# A nanobody against a Bacteroidota RloB domain-containing protein

Target sequence: MGRERVEFLRESNSVNKEKIFVLAFEGNATEEKYFQSFKDSVKFNDEQVFLKLLTRHKKDTKSAPNHVFAKLKREAKDEYTFGKDDELWMIIDTDKWQNIPKIAEDCVKENNMFMAVSNPCFEFWLLLHIKNITEYSPDEQKEIFANSKLSKHGKTYVERKLTEILGSYNKTNPLPNRFLGGLKLAIDQAKKLDNGEEPFPSQLGSHVYKLIEKIKSPND

Starting nanobody, numbered sequentially: QLQLVESGGGLVQAGGSLRLSCTASGRAFVMGWFRQGPGKEREFVARIFVESGSTYYADSVKGRFTISRDNAKNTLYLQMNSLKSEDTAVYYCAAMTGNSYDSRDRYDSWGKGTRVTVSS

Backbone model:
Amino acid sequence: MGRERVEFLRESNSVNKEKIFVLAFEGNATEEKYFQSFKDSVKFNDEQVFLKLLTRHKKDTKSAPNHVFAKLKREAKDEYTFGKDDELWMIIDTDKWQNIPKIAEDCVKENNMFMAVSNPCFEFWLLLHIKNITEYSPDEQKEIFANSKLSKHGKTYVERKLTEILGSYNKTNPLPNRFLGGLKLAIDQAKKLDNGEEPFPSQLGSHVYKLIEKIKSPND
Amino acid sequence: QLQLVESGGGLVQAGGSLRLSCTASGRAFVMGWFRQGPGKEREFVARIFVESGSTYYADSVKGRFTISRDNAKNTLYLQMNSLKSEDTAVYYCAAMTGNSYDSRDRYDSWGKGTRVTVSS
């Protein structure tokens, strides 16, 4: 019954797609715009993957991880007949959330819920597309990890590094196509930073690469 | 992958108790117990999150079984009380690490199992 409904929907809505990935975002527009550009690019496996990006609500001051978790579950149930191979992903920054270990545990309980955590933030994942992290000194890497702002409303350290390399960077209009040419570099670097011991990086790192590897074209 | 070795299985009368142990070669994010009875598929029994100590149980064992861990010995335990004939199975220790967390199969480290037989 449920499997037949999912297969019917896939055939009628998306040309025989094998897997559905649903992504939920916390925070500003950067993550959503990045994944939209990825989805529209040749890097995306559009023949076998259906990628759904959930709309983020800018007025929601309750963007704590448990709220994002509940939203993702609700949207998946309401919109799709959820198949056993389909995946639900939360895109999360460490510098905005206090309870990442708890969210990791909650994902285990749901069997098909995952999180892609970037430490300190998603902009670090972007930086990995355009700069070899080993070119930064140990002191500079400490500043990247701390990711401090110059002022209450100013740019973070990572945003300033992006600006230095690109000439400009705006987190509400990041222009993601500038990064996608460096996707292989970003993946390779994120893998080297991942020690494999934790479900999220407690040091500089991004597990966004794990999601990307599941949804990118096989020959990228 | 971790190396996991179970011990403590045996023959016990219904209503009795038994304690299983599992030694691990390293630390995991989650450790757990699964079991496979005669002619049945492997099923979840209990798990513990190593850092928080939070535990979760299958409905069939709630209130009778207790999972725990000794961090210093890197050892997982399953205390089984009020045993029933339907608890007869091979019990497997399993672990989940950061490398397996984002996989659909999540538990990528398994022991060889220890047999528990509950006689009536």
């Amino acid at each position: 019954m449920g499997r037949e409904r999912v297969e019917f929907l896939r055939e009628s809505n998306s040309v025989n797609k094998e897997k559905i990935f649903v992504l939920a975002f916390e925070g500003n527009a950067t993550e959503e715009k990045y994944f939209q550009s990825f989805k529209d690019s040749v890097k995306f496996n559009d023949e076998q993957v259906f990628l759904k990006l959930l709309t983020r609500h800018k007025k929601d001051t309750k963007s704590a991880p448990n709220h994002v978790f509940a939203k993702l579950k609700r949207e998946a149930k309401d919109e799709y007949t959820f198949g056993k191979d389909d995946e639900l992903w939360m895109i999360i920054d460490t510098d905005k959330w206090q309870n990442i270990p708890k969210i990791a545990e909650d994902c285990v309980k749901e069997n098909n819920m995952f999180m892609a955590v970037s430490n300190p933030c998603f902009e670090f994942w972007l930086l990995l597309h355009i700069k070899n992290i080993t070119e930064y000194s140990p002191d500079e890497q400490k500043e990247i990890f701390a990711n401090s702002k110059l002022s209450k409303h100013g740019k973070t350290y990572v945003e300033r590094k992006l600006t230095e390399i690109l000439g400009s960077y705006n987190k509400t209009n990041p222009l993601p196509n500038r990064f996608l040419g460096g996707l292989k570099l970003a993946i390779d670097q994120a893998k080297k930073l991942d020690n494999g011991e934790e479900p999220f990086p407690s040091q500089l790192g991004s597990h966004v690469y794990k999601l990307i590897e599941k949804i990118k074209s096989p020959n990228d | 992958q971790l190396q996991l070795v179970e011990s403590g299985g045996g023959l016990v009368q219904a209503g009795g108790s038994l304690r299983l142990s599992c030694t691990a070669s390293g630390r995991a994010f989650v450790m757990g117990w699964f079991r496979q009875g005669p002619g049945k598929e492997r099923e979840f029994v209990a798990r513990i999150f190593v850092e928080s100590g939070s535990t979760y149980y299958a409905d069939s064992v709630k209130g009778r079984f207790t999972i725990s861990r000794d961090n210093a010995k890197n050892t997982l335990y399953l205390q089984m009380n009020s045993l029933k004939s339907e608890d007869t199975a091979v019990y497997y220790c399993a672990a989940m690490t950061g490398n397996s967390y984002d996989s659909r199969d999540r538990y990528d480290s398994w022991g060889k199992g220890t047999r528990v037989t509950v006689s009536s």

All structures and binding outcomes here were computed, and none was measured.

## Round 1

Binder phenylalanine 29 was mutated to serine, tyrosine 56 to tryptophan and arginine 104 to lysine. Phe29 had rested on target Ala104, Glu105 and Pro199, Tyr56 had hydrogen-bonded to target Lys109, and Arg104 to the target backbone at Lys84 and Asn111.

Together, the mutations badly hurt predicted binding. No reliable pose emerged to explain why.

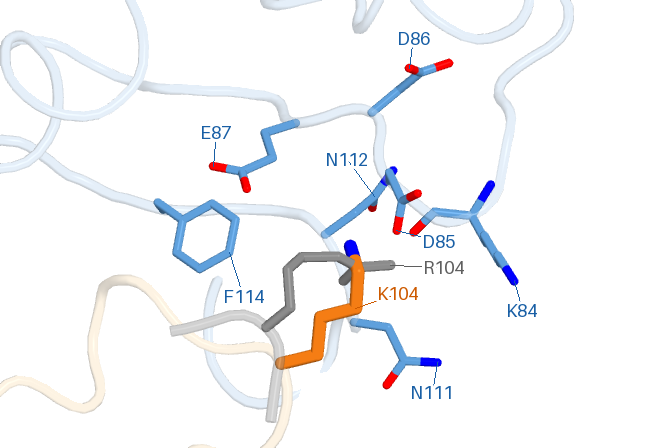
Arginine 104 to lysine (old side chain gray, new orange), with target residues including Lys84 and Asn111 in blue. The close-ups each come from a single predicted structure, whose polar contacts are dashed; only those that persist from model to model count as bonds in the text.

## Round 2

Binder threonine 97 went to arginine, asparagine 99 to glutamate and arginine 106 to leucine. Thr97 had grazed the target, Asn99 had bonded backbone to backbone with target Gly196, and Arg106 had engaged target Cys107, Met113 and Phe114.

This set greatly weakened predicted binding. Without a trustworthy pose, the cause remained open.

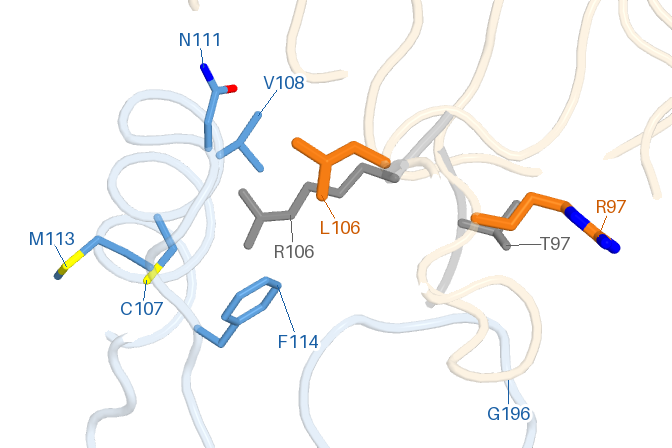
Arginine 106 to leucine and threonine 97 to arginine, overlaid on the earlier pose near target Cys107, Met113 and Gly196.

## Round 3

Binder phenylalanine 29, lying against target Ala104, Glu105 and Pro199, went to tryptophan, and arginine 104, bonded to the target backbone, went to valine.

Predicted affinity decreased relative to the template, still the starting design. Trp29 traded target Glu105 for Val108, while Val104 made no lasting contact. Binder Gly98, Asn99 and Tyr101 each lost a hydrogen bond, though Tyr101 gained others, suggesting an unfavorable loop shift.

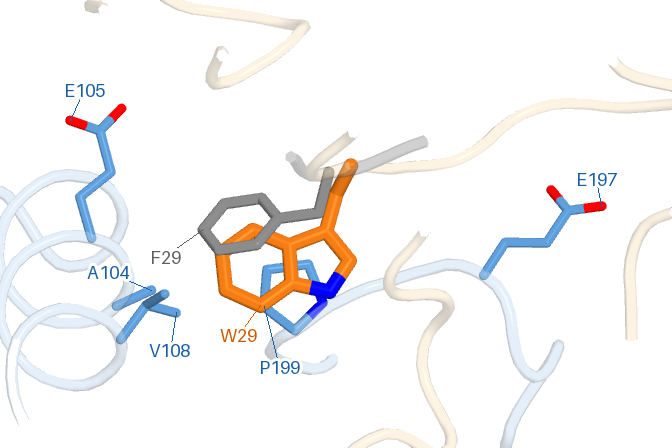
Phenylalanine 29 to tryptophan near target Ala104, Val108 and Pro199.

## Round 4

Binder arginine 106 alone went to alanine. It had hydrogen-bonded to the backbone of target Cys107 and Met113 and leaned on Phe114.

The predicted verdict was much worse. No dependable pose remained, suggesting that arginine's long reach and hydrogen-bond donors anchored the binder.

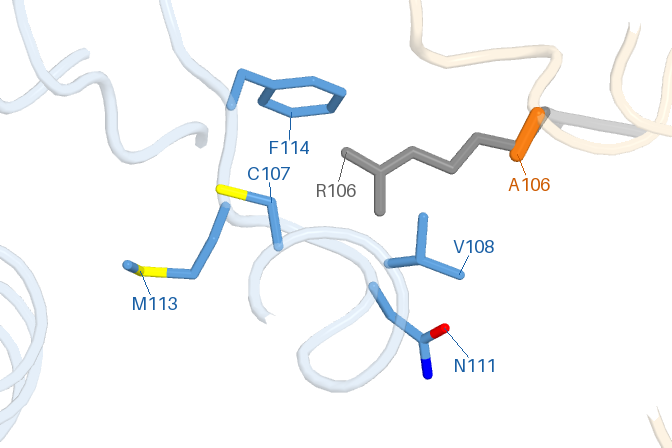
Arginine 106 to alanine, overlaid on the earlier pose near target Cys107, Met113 and Phe114.

## Round 5

Binder tyrosine 101 went to phenylalanine and aspartate 102 to asparagine. Tyr101 had touched target Val108 and Pro199 and hydrogen-bonded to the Ala104 backbone. Asp102 had formed a salt bridge with target Lys210.

The pair favored predicted binding and entered the template. Phe101 lost that hydrogen bond but added target Cys107 and Met115, while Asn102 met target Trp89 and Phe114 and bonded to the Met115 backbone. This largely hydrophobic patch probably suited less polar residues, though neither mutation was isolated.

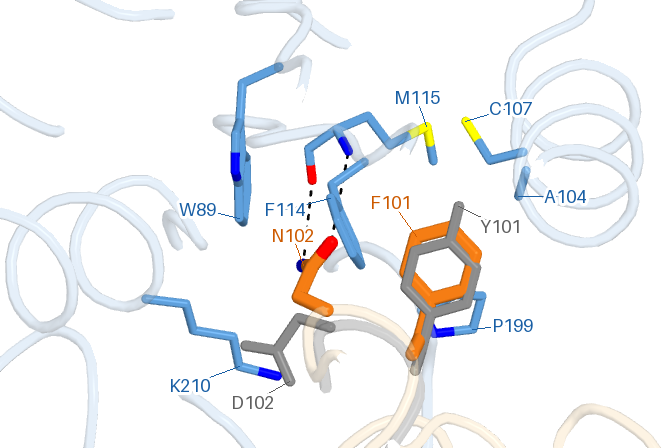
Tyrosine 101 to phenylalanine and aspartate 102 to asparagine near target Trp89, Cys107 and Met115.

## Round 6

Binder tyrosine 56, bonded to target Lys109, went to glutamine. Arginine 106, bonded to the target backbone at Cys107, Glu110 and Met113, went to tryptophan.

On evaluation, these mutations severely hurt predicted binding. The binder could not be placed reliably, plausibly because tryptophan could not reproduce arginine's hydrogen bonds.

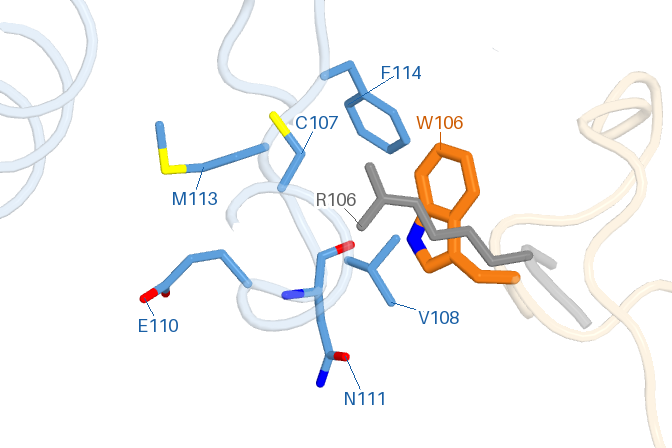
Arginine 106 to tryptophan, overlaid on the earlier pose near target Cys107, Glu110 and Met113.

## Round 7

Binder methionine 96 went to tyrosine, asparagine 102 to aspartate and arginine 104 to isoleucine. They had touched target Val108, the Trp89 patch and Glu87, respectively.

The trio sharply weakened modelled binding. Tyr96 kept its contact, but Asp102 and Ile104 only skimmed the target, and Phe101 lost target Ala104 and Cys107. Added bulk or altered charge may have unseated the loop.

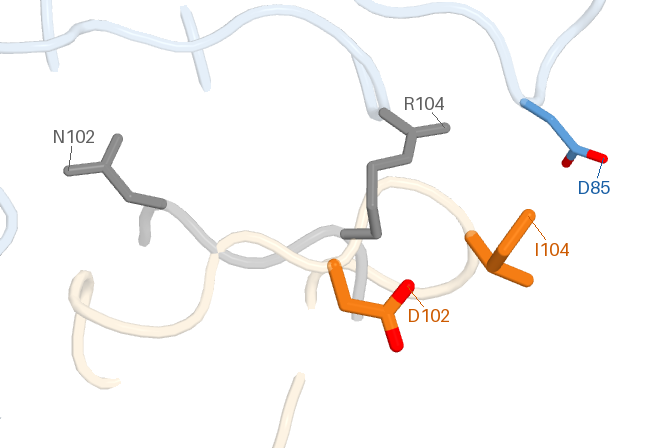
Asparagine 102 to aspartate and arginine 104 to isoleucine, with target Asp85 and the old binder overlaid on the new pose.

## Round 8

Binder arginine 27 went to lysine and glycine 98 to tryptophan. Both had brushed the target loop around Glu197.

Computed affinity fell below the template's. Lys27 made no stable contact, and Trp98 covered target Glu197 through Pro199. Binder Phe29 lost its hold on that proline, perhaps crowded out by the new ring.

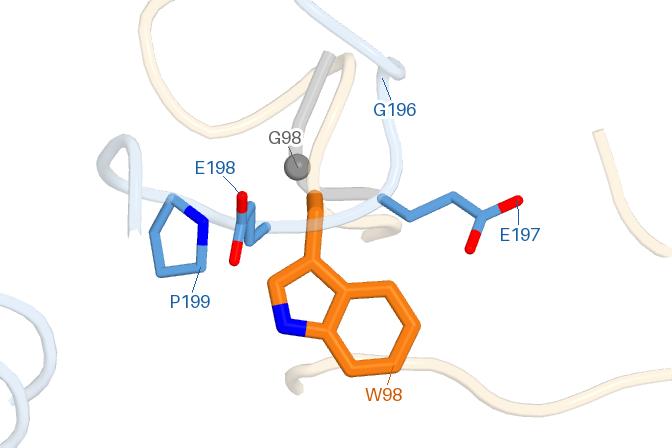
Glycine 98 to tryptophan beside target Gly196 through Pro199.

## Round 9

Binder glutamate 51 went to serine, serine 54 to asparagine and tyrosine 56 to aspartate. Glu51 had lacked a steady partner, Ser54 had grazed target Glu105, and Tyr56 had bonded to target Lys109.

In a word, the prediction was better, and all three were kept. Asn54 hydrogen-bonded to target Glu105, Asp56 only brushed Lys109, and Ser51 stayed unengaged. Asparagine's longer reach may have helped, as may new packing between binder Phe49 and target Lys109.

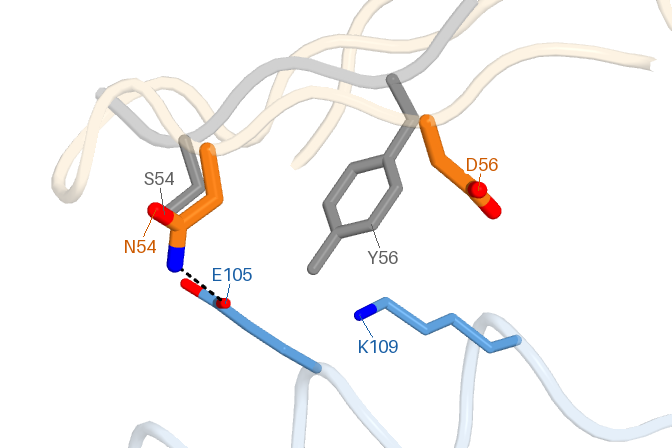
Serine 54 to asparagine and tyrosine 56 to aspartate near target Glu105 and Lys109.

## Round 10

Binder phenylalanine 101 went to isoleucine and asparagine 102 to aspartate. Phe101 had covered the patch around target Cys107, and Asn102 had touched target Trp89 and Lys210.

The pair disfavored predicted binding. Ile101 lost target Cys107 and Met115, while Asp102 gained a salt bridge to target Lys210 and a hydrogen bond to His207. These polar gains apparently failed to repay lost packing or the cost of burying a charge.

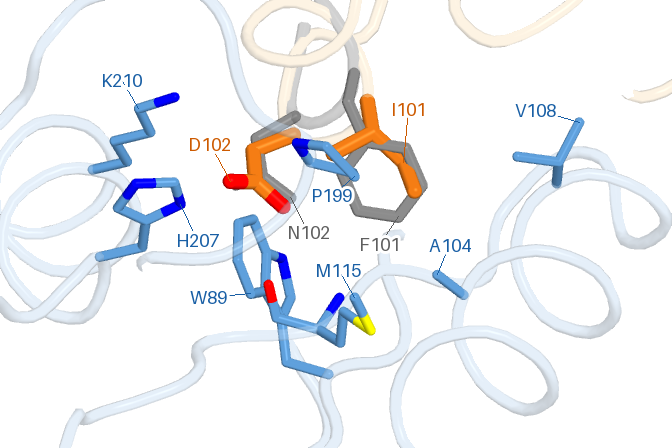
Phenylalanine 101 to isoleucine and asparagine 102 to aspartate near target Met115, His207 and Lys210.

## Round 11

Binder asparagine 102 alone went to phenylalanine. It had lain against target Trp89 and Lys210, with its backbone bonded to Lys214.

The mutation helped predicted binding and joined the template. Phe102 kept those contacts and added target Pro199 and His207, while binder Phe101 gained target Phe114. The ring probably filled this partly aromatic site better than a small amide.

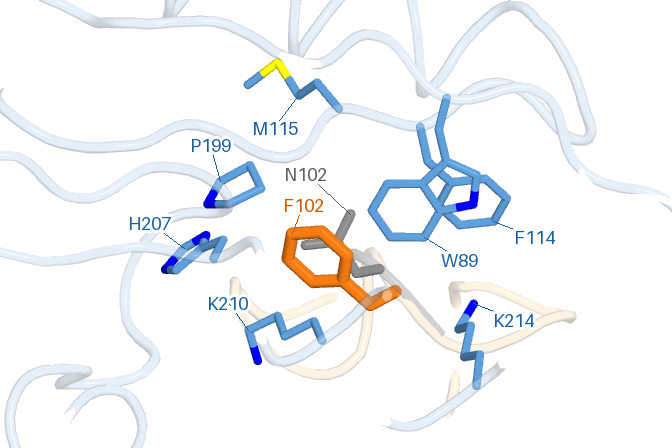
Asparagine 102 to phenylalanine among target Trp89, Pro199, His207 and Lys210.

## Round 12

Binder glycine 98 went to serine, phenylalanine 101 to tyrosine and phenylalanine 102 to glycine. Gly98 had bonded to target Gly196, and both rings had packed around target Pro199.

These changes greatly weakened expected binding. Ser98 made new contacts, but Tyr101 lost target Cys107 and Phe114, and Gly102 kept only its backbone bond. Lost hydrophobic packing was the likely cause.

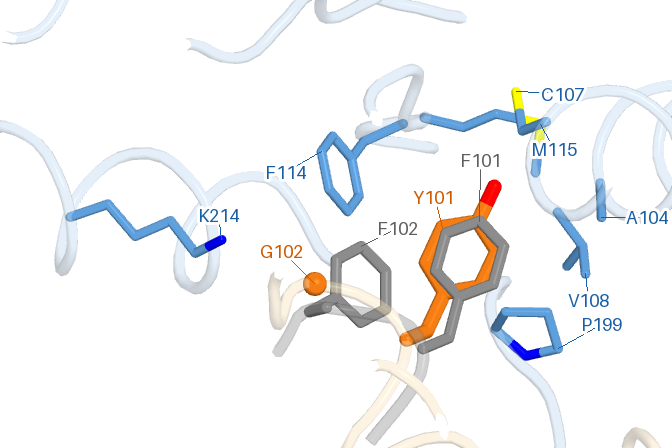
Phenylalanine 101 to tyrosine and phenylalanine 102 to glycine near target Cys107, Phe114 and Pro199.

## Round 13

Binder aspartate 56 and phenylalanine 101 both went to tyrosine. Asp56 had touched target Lys109, and Phe101 target Cys107, Val108, Phe114 and Pro199.

Predicted affinity declined against the template. Tyr56 gained a hydrogen bond to target Lys102, while Tyr101 exchanged target Phe114 for Ala104. Its hydroxyl found no target partner, a possible penalty in nonpolar surroundings.

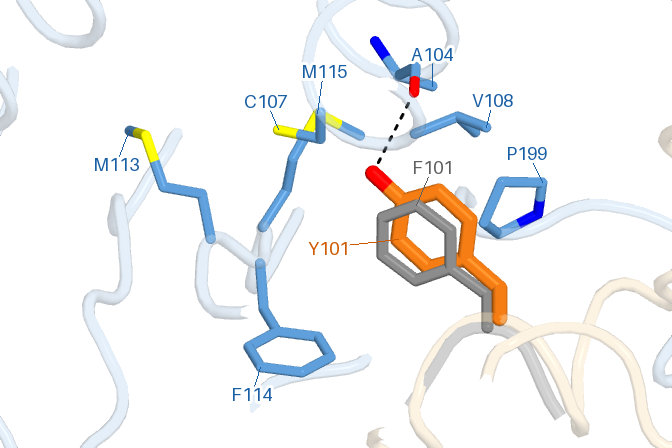
Phenylalanine 101 to tyrosine near target Ala104, Cys107 and Phe114.

## Round 14

Binder phenylalanine 49 went to valine and threonine 97 to isoleucine. Phe49 had spanned target Glu105, Val108 and Lys109, while Thr97 had grazed target Gly196.

The prediction came out much worse. Val49 reached only target Glu105, and Ile97 had no lasting contact. Valine was probably too short to cover the helix face.

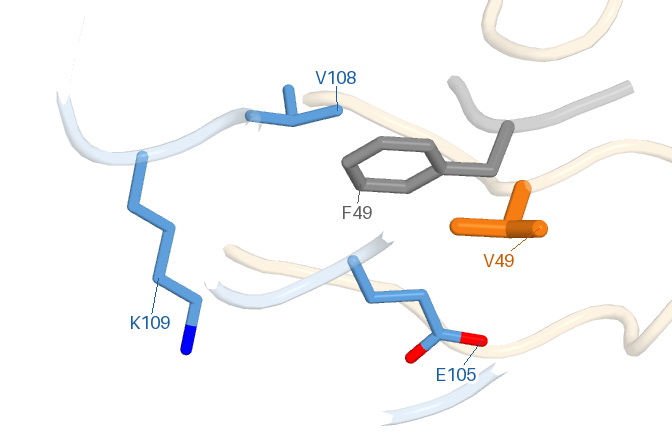
Phenylalanine 49 to valine near target Glu105, Val108 and Lys109.

## Round 15

Binder arginine 47, resting on target Val108, went to glycine. Phenylalanine 102, seated among target Trp89, Pro199, His207 and Lys210, went to aspartate.

The pair strongly disfavored modelled binding. Gly47 lost contact, and Asp102 gave up target Pro199 and His207. Either loss of packing could have been responsible.

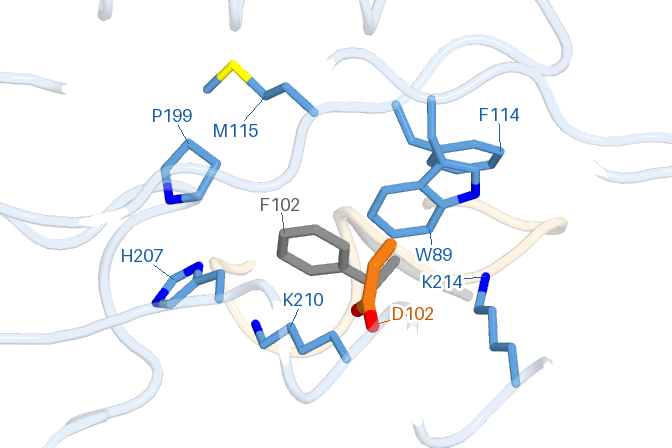
Phenylalanine 102 to aspartate near target Trp89, Pro199 and His207.

## Round 16

Binder phenylalanine 49, lying across target Glu105, Val108 and Lys109, went to asparagine.

This single mutation badly hurt predicted binding. No credible pose remained, suggesting that a small polar group could not replace the broad ring.

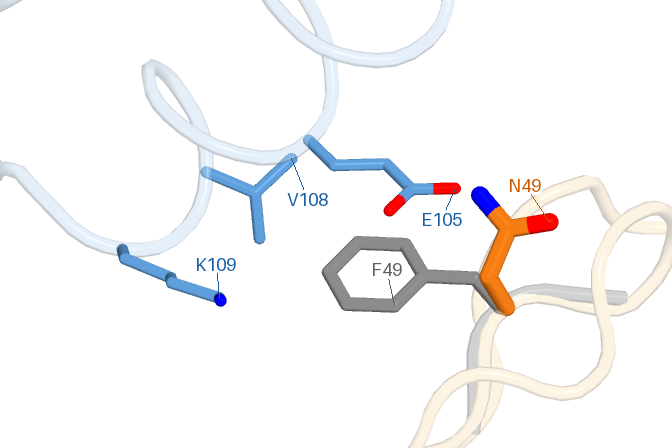
Phenylalanine 49 to asparagine, overlaid on the earlier pose near target Glu105, Val108 and Lys109.

## What the target wants

The best design came from round 11 and was predicted to bind far better than the start. It carried Ser51, Asn54, Asp56, Phe101 and Phe102.

Final sequence: QLQLVESGGGLVQAGGSLRLSCTASGRAFVMGWFRQGPGKEREFVARIFVSSGNTDYADSVKGRFTISRDNAKNTLYLQMNSLKSEDTAVYYCAAMTGNSFFSRDRYDSWGKGTRVTVSS

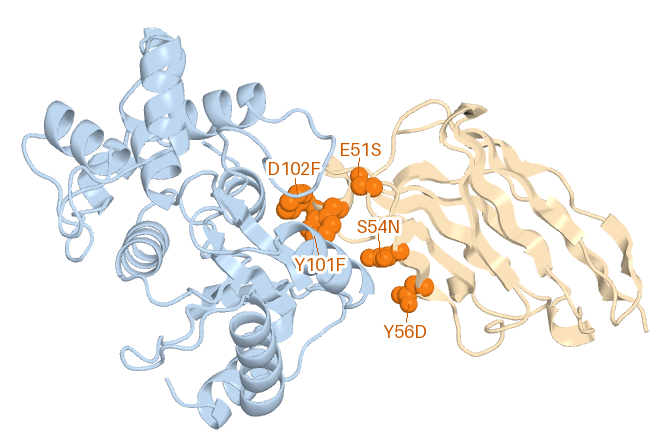
The final complex, with the target pale blue, the binder pale orange and mutated side chains as orange spheres.

The predictions favored three binder residues most clearly, each supported by a single mutation: Arg106 bonding to the target backbone at Cys107 and Met113, Phe49 covering the target helix around Val108, and Phe102 packing near target Trp89 and His207.

Combined mutations gave less certain support for phenylalanine at binder position 101 and a hydrogen-bond donor at 54 facing target Glu105. They also favored retaining binder Phe29 and Arg47 for packing, and Gly98 and Asn99 for backbone bonds to target Gly196.

The predictions argued against replacing binder Arg106 or shrinking Phe49 and, more tentatively, against bulk at 98, tyrosine or isoleucine at 101, and aspartate or glycine at 102. At that last position, they favored aromatic packing even though a salt bridge was within reach.